Design review of a minibinder against translation initiation factor 5A

The binder covered a stretch of β-strands and adjoining loops on translation initiation factor 5A, a surface where lysine and arginine side chains lay among valine, isoleucine and proline. The binder was 67 residues long and met this surface with two helices. All structures here were computer models, and every binding outcome was predicted from them rather than measured.

Target sequence: METTVEEIKKCREGKFILIDNAPCKVTSLKISKPGKHGEAKARLEAVGIFDGQKRVIVKPAGHKVRIPIVIKKNAQVISISGDNAQLMDLEDYSMFETRIPDDLKGKVVEGGEVVIWKFGDYVMIKGVKA

Starting binder sequence: SEAYEREMQRLMDELYARVKALEARARREGWSEEELARRKRELEDEYTRKGRDALHAEERRQRAAAQ

Here is the predicted structure of the unmutated complex.
């Protein structure tokens, strides 16, 4: 999975980061300093995007974390089977399957077009195109 | 919850106190920068584990309260 590097103190709520090689979305960042001479520490809380597990890390505010490079693409819905959609990447015609998010059920239809986000081999549907 | 936030703040205060003590010992005993950095990382990893334990305990309490 391709990544960049960022200081943990810049990883505000909503940002994607890797914790233990898992892509996570930050839910809380708190920076504290113990006095005028102490090193600032960060407490970061996040939820795994694909496993739903809550995580916390405690590190210096300047600690470097890996940021996954998210690739945004368009795909066509080829078929729907239960809660899953089979999709075709509109650039390279590769085929893949992923779960339809609950908030997009009823909006994702066969033959329709969706916006997807790729995190290495992981794929999520982020929205539908009009 | 408020209880979870108080526990997390207590853990952070404790970490800072232990880091400060470690730094003082390093100066007194003449540790290399590399040795001090290694021991600081060990403390940070310990408190990451403690923070995760506190988070999981809070999740269990919330699930139990919802039943």
């Amino acid at each position: 999975m391709e990544t960049t590097v960022e200081e943990i103190k810049k990883c505000r709520e909503g940002k994607f980061i890797l914790i233990d090689n898992a892509p996570c979305k930050v839910t809380s960042l708190k920076i504290s300093k113990p006095g005028k001479h102490g090193e600032a520490k960060a407490r970061l809380e996040a939820v795994g995007i694909f496993d739903g597990q809550k995580r916390v890390i405690v590190k210096p505010a300047g600690h470097k974390v890996r940021i996954p490079i998210v690739i945004k693409k368009n795909a066509q819905v080829i078929s729907i089977s239960g809660d899953n959609a089979q999709l075709m990447d509109l650039e390279d015609y590769s085929m893949f399957e992923t779960r339809i998010p609950d908030d997009l059920k009823g909006k994702v239809v066969e033959g329709g077009e969706v916006v997807i986000w790729k995190f290495g081999d992981y794929v999520m549907i982020k929205g539908v195109k009009a | 919850s408020e209880a979870y936030e108080r526990e997390m703040q207590r853990l952070m205060d404790e970490l800072y106190a232990r880091v400060k003590a470690l730094e003082a010992r390093a100066r007194r005993e003449g540790w290399s920068e590399e040795e001090l950095a290694r021991r600081k990382r060990e403390l940070e990893d310990e408190y990451t584990r403690k923070g995760r334990d506190a988070l999981h305990a809070e999740e269990r309490r919330q699930r139990a309260a919802a039943q």

Each candidate was made from, and compared with, the working design, meaning the best one up to that point. Substitutions always refer to the binder.

Candidate 1. E5D shortened a helix 1 glutamate that formed salt bridges with the target's Lys30 and Arg43 and lay near the like-charged Glu45. With E5D included, the binder was predicted to underperform the working design. The model could not place it reliably. Aspartate keeps the charge but has less reach and suits a helix less well, either of which may have mattered.

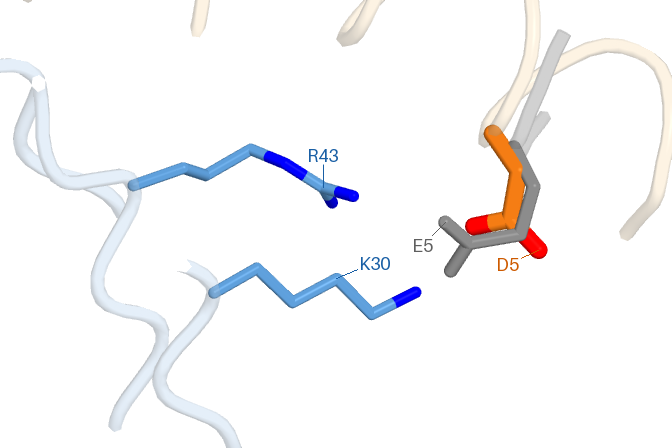
The E5D site with target Lys30 and Arg43, with the old side chain in gray, the new one in orange and target residues in blue. Here and below, any dashes link polar atoms that lie close in one sampled model; the text goes by what most predictions agree on, which may be fewer bonds.

Candidate 2. L15Y replaced a helix 1 leucine that only grazed the target's Val58. The predicted verdict was neutral for binding. Tyrosine lay against target Lys41 and Val58, while binder Glu44 paired with Lys59 and binder Tyr47 reached Val58. However, binder Glu5 lost Lys30 and binder Tyr16 lost Ser32, so gains and losses may have cancelled. The substitution was set aside.

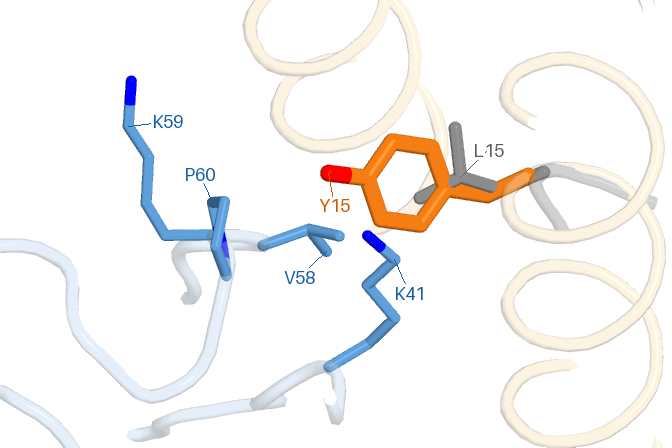
L15Y with target Lys41, Val58, Lys59 and Pro60.

Candidate 3. L15V put a smaller, branched side chain in place of the same leucine at the edge of target Val58. The modelled interaction lost strength against the working design. No dependable binding arrangement emerged. Valine probably fell further short of the target, and its branching near the backbone is unfavorable in helices.

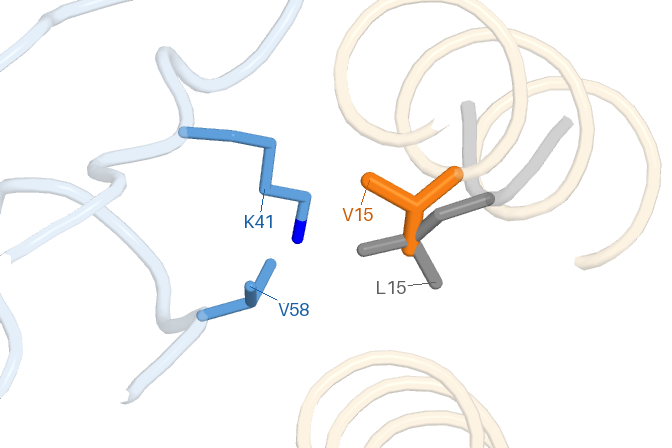
L15V with target Lys41 and Val58.

Candidate 4. E59Q removed the charge from a helix 2 glutamate that rested against the target's Lys54 and formed a salt bridge with it. Judged against the working design, the predicted hold was looser. Glutamine still touched Lys54 without the charge pairing. Binder Arg52 also lost its contacts with Val56, and binder Glu5 its bridge to Lys30, so the cost may have come from a wider shift of the interface.

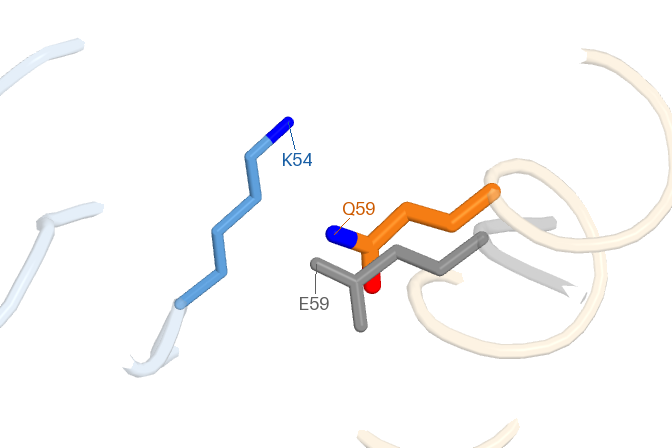
E59Q with target Lys54.

Candidate 5. G51A added a methyl group to a helix 2 glycine that made only glancing contact with the target's Val56. The computed binding outcome was a gain. Both Ala51 and binder Leu55 now met Val56, although binder Tyr16 slipped from Ser32 and Lys41. The methyl probably filled a small hydrophobic gap, and alanine also steadies a helix better than glycine. G51A entered the working design.

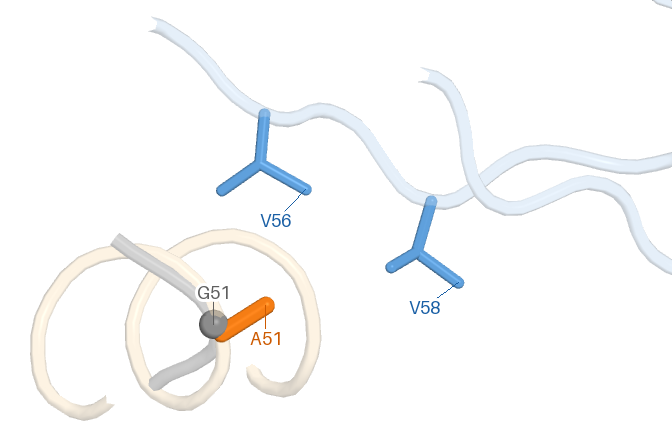
G51A with target Val56 and Val58.

Candidate 6. L15Y was tried again, now alongside Ala51, with the original leucine still scarcely reaching target Val58. With it included, the binder was expected to outbind the working design. The ring again met Lys41 and Val58, binder Tyr47 reached Val58, and binder Glu44 traded its salt bridge with Lys41 for one with Lys59. The Ser32 and Lys30 contacts sacrificed in candidate 2 were not among the losses this time, which may explain why the added packing paid off. L15Y was carried forward.

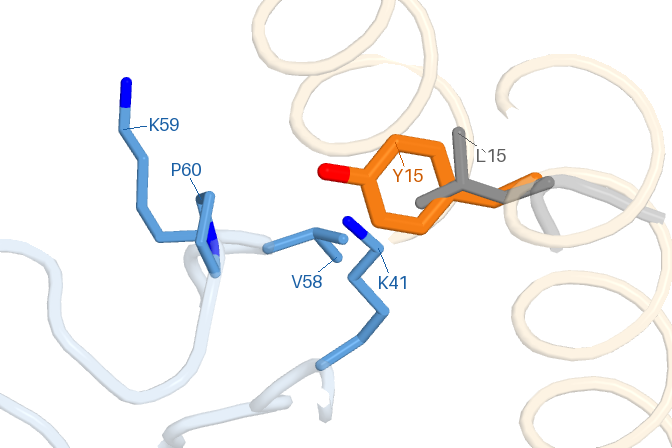
L15Y in the Ala51 background, with target Lys41, Val58, Lys59 and Pro60.

Candidate 7. Y16L+D53T changed both helices. Tyr16 had been hydrogen bonding to the backbone of target Pro34 and His37 and touching Pro34, Gly38 and Lys41, while Asp53 had no lasting partner on the target. The pair was predicted to stabilize binding. Leu16 settled against Ser32, Pro34 and Lys41, binder Val19 reached Lys41, and Thr53 stayed clear of the target. A compact hydrophobic side chain may have fitted beside the loop better, but neither substitution was tested alone. Both were kept.

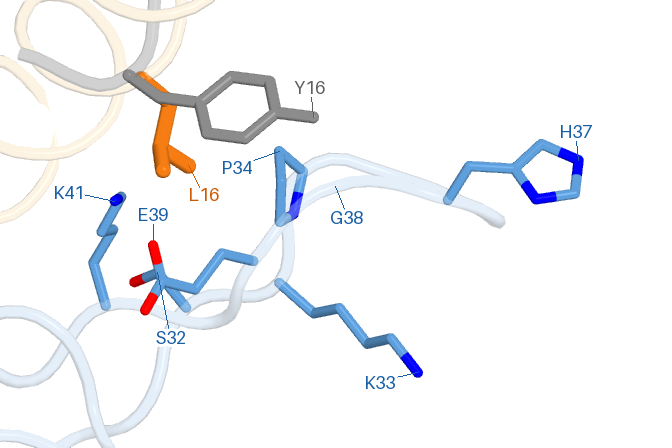
Y16L with target Ser32, Pro34, His37, Gly38 and Lys41.

Candidate 8. Y15E+A51E placed acids where Tyr15 had covered target Lys41 and Val58 and Ala51 had touched Val56. The predicted interaction lost a great deal of strength against the working design. The binder had no well-defined position. Pressing charges against valines was probably costly despite the nearby lysines, though the damage could not be divided between the substitutions.

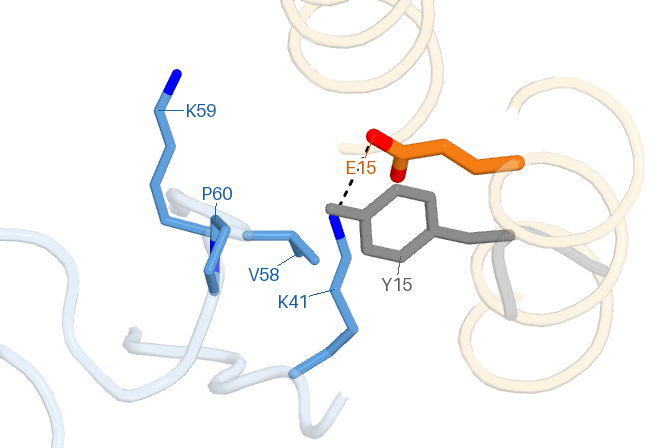
The Y15E site with target Lys41, Val58, Lys59 and Pro60.

Candidate 9. A51V+L55Y enlarged neighboring helix 2 residues, Ala51 at target Val56 and Leu55 across Lys54, Arg55 and Val56. The modelled hold was far looser than the working design's. The complex could not be modelled with confidence. Extra bulk at either site might have kept the helix from lying close to the strand.

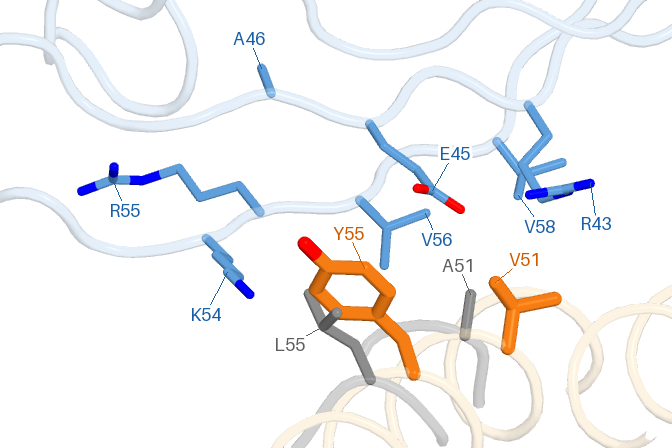
A51V+L55Y with target Lys54, Arg55, Val56 and Val58.

Candidate 10. E44H+L55I altered Glu44, which touched target Lys59 and Pro60 and formed a salt bridge with Lys59, together with Leu55, which spanned Lys54 to Val56. The predicted outcome was a large loss. No reliable placement was found. Histidine lacks the negative charge that complemented Lys59, and isoleucine branches closer to the backbone than leucine, so either could have been responsible.

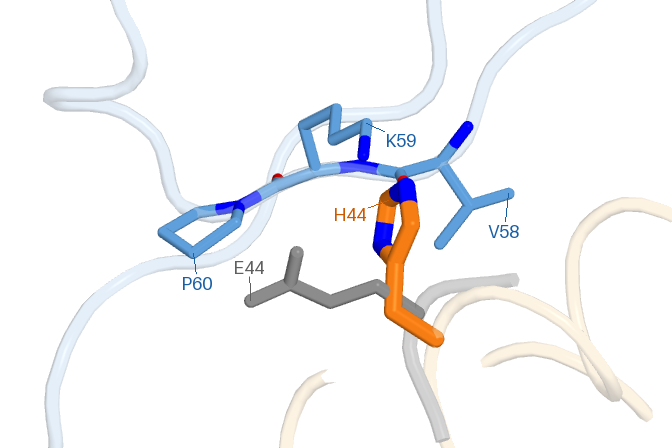
E44H laid onto the earlier design's pose, with target Val58, Lys59 and Pro60.

Candidate 11. E5A+E59R replaced Glu5, then paired with target Arg43 and close to Glu45, and Glu59, which by this stage touched Lys54 without a salt bridge. With both included, the binder was expected to fall far short of the working design. Its position on the target was uncertain. Alanine could not pair with Arg43, and arginine brought positive charge toward Lys54; this candidate could not separate those effects.

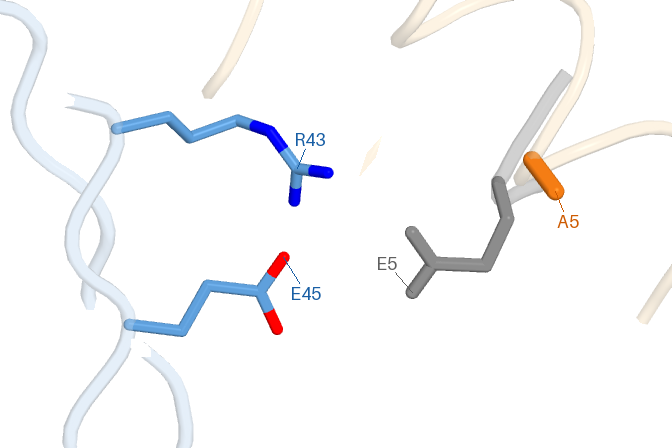
E5A laid onto the earlier design's pose, with target Arg43 and Glu45.

Candidate 12. L16M+E59R changed the leucine resting on target Ser32, Pro34 and Lys41 and the glutamate beside Lys54. The computed verdict was neutral, and neither was adopted. Methionine kept leucine's contacts and added Lys33, while arginine still lay along Lys54. Negative charge at position 59 thus seemed dispensable in this background. That cast suspicion on E5A in candidate 11, although methionine could have masked a cost here.

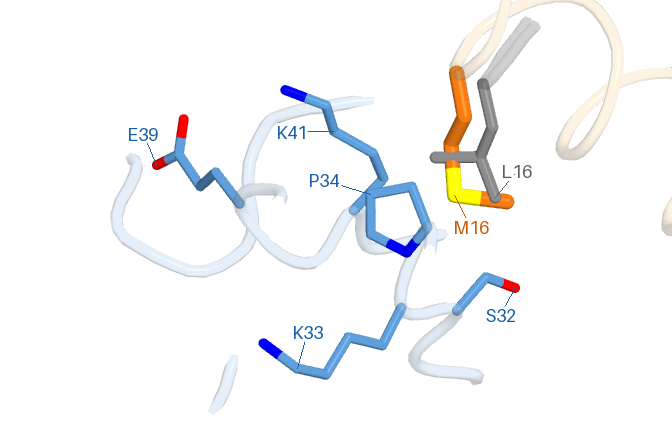
L16M with target Ser32, Lys33, Pro34 and Lys41.

Candidate 13. Y15F+A51V removed the hydroxyl from the ring covering target Lys41 and Val58 and enlarged the alanine at Val56. The predicted interaction was much weaker than the working design's. Phe15 kept the ring's contacts, Val51 touched Val56 and Val58, and binder Leu16 reached Lys33. However, binder Met12 lost Lys41, Tyr47 lost Val58 and Glu44 lost its bridge to Lys59, while binder Lys40 approached the like-charged target Lys41. Valine may have wedged the helix out of position, but a role for the missing hydroxyl could not be excluded.

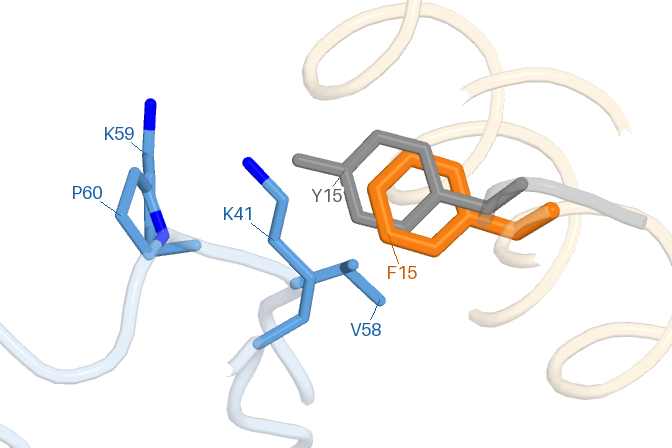
Y15F with target Lys41, Val58, Lys59 and Pro60.

Candidate 14. L55Y alone replaced the leucine lying across target Lys54, Arg55 and Val56. Against the working design, the expected hold was far looser. The model settled on no trustworthy arrangement. A rigid ring probably did not fit here, and this substitution could by itself have accounted for candidate 9.

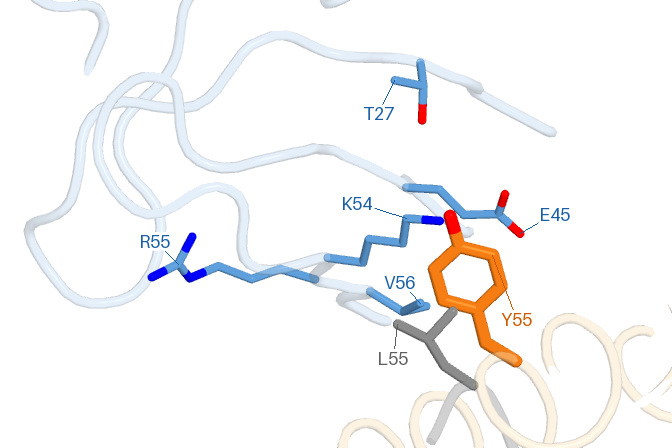
L55Y with target Glu45, Lys54, Arg55 and Val56.

Candidate 15. Y4S+L16Y shrank Tyr4, which touched and hydrogen bonded to target Glu45, and restored tyrosine where Leu16 met Ser32, Pro34 and Lys41. The modelled outcome was a heavy loss. Ser4 made no persistent contact and Tyr16 touched only Pro34, while binder Met12 lost Lys41 and Tyr47 lost Val58. Helix 1 appeared to lose support at both sites, so neither substitution could be singled out.

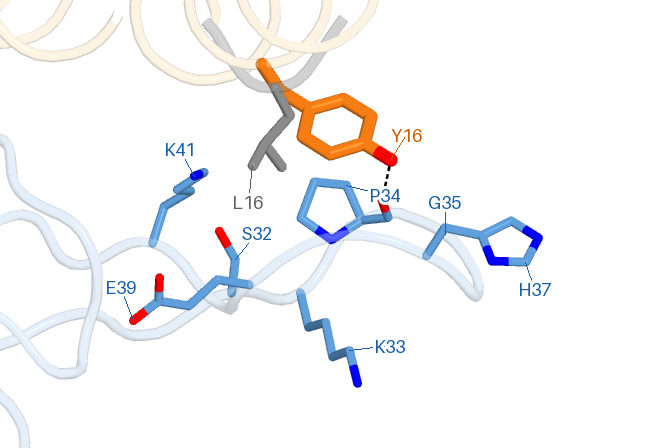
L16Y with target Ser32, Lys33, Pro34 and Lys41.

Candidate 16. L55W put tryptophan in place of the leucine spanning target Lys54 to Val56. With it included, the binder was predicted to underperform the working design by a wide margin. The binder could not be positioned with any certainty. Together with L55Y, this suggested too little room for a large aromatic side chain.

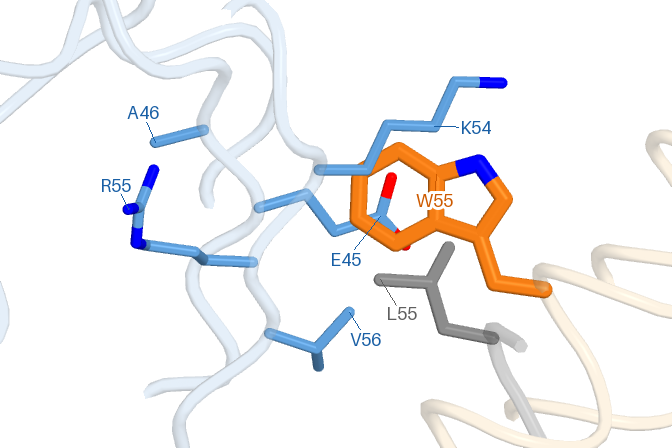
L55W with target Glu45, Lys54, Arg55 and Val56.

Candidate 17. Y47F+L55A trimmed the hydroxyl from Tyr47, which touched target Val58, and shortened Leu55 over Lys54, Arg55 and Val56. The pair was predicted to be neutral for binding. Phe47 stayed on Val58, Ala55 touched only Lys54, and binder Glu59 lost Lys54. Position 55 seemed to tolerate shrinking better than enlargement, unless phenylalanine offset a loss. Neither substitution was retained.

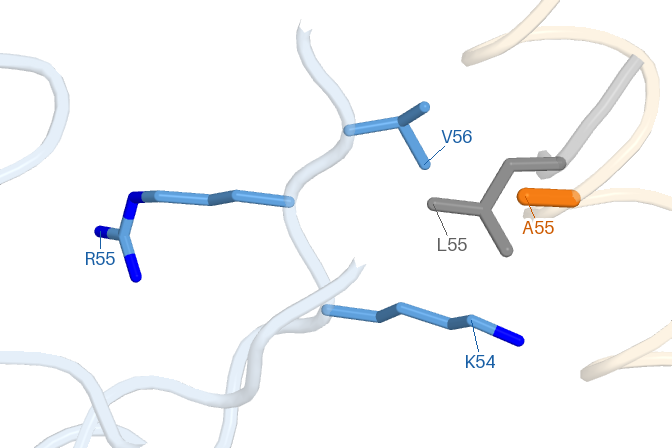
L55A with target Lys54, Arg55 and Val56.

The best design overall was candidate 7, which carried L15Y+Y16L+G51A+D53T. It was predicted to bind far better than the starting design, and its interface was modelled with confidence.

Final binder sequence: SEAYEREMQRLMDEYLARVKALEARARREGWSEEELARRKRELEDEYTRKARTALHAEERRQRAAAQ

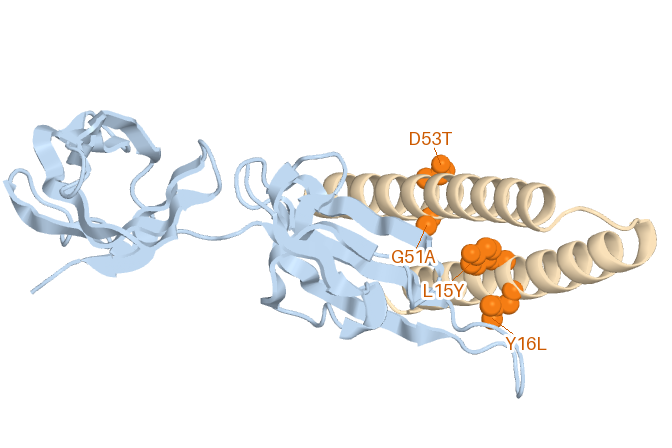
The final complex, with the target in pale blue, the binder in pale orange and the side chains that differ from the start as orange spheres.

The predictions favored close hydrophobic packing over the target's Val56, Val58 and Lys41. On the binder, that meant alanine at 51 and tyrosine at 15, supported by Met12, Val19 and an aromatic ring at 47. Leucine or methionine at 16 suited the Ser32 and Pro34 edge, and leucine at 55 suited Lys54 to Val56, with alanine tolerated alongside Phe47.

Polar contacts surrounded this core in the favored model. Binder Glu5 paired with target Arg43, Tyr4 bonded to Glu45, and Glu44 and Asp45 paired with Lys59. Binder Thr48 and Arg52 bonded to the backbone of target Val58 and Val56, respectively, and Arg52 also paired with Asp20. Of these binder positions, only 5 was changed alone, and it favored glutamate over aspartate.

The predictions argued most clearly against tyrosine or tryptophan at 55. They also disfavored valine at 15 and, in the starting background, glutamine at 59. On evidence from paired substitutions only, they discouraged anything larger than alanine at 51, acids against the target's valines, and giving up Tyr4 or Glu44.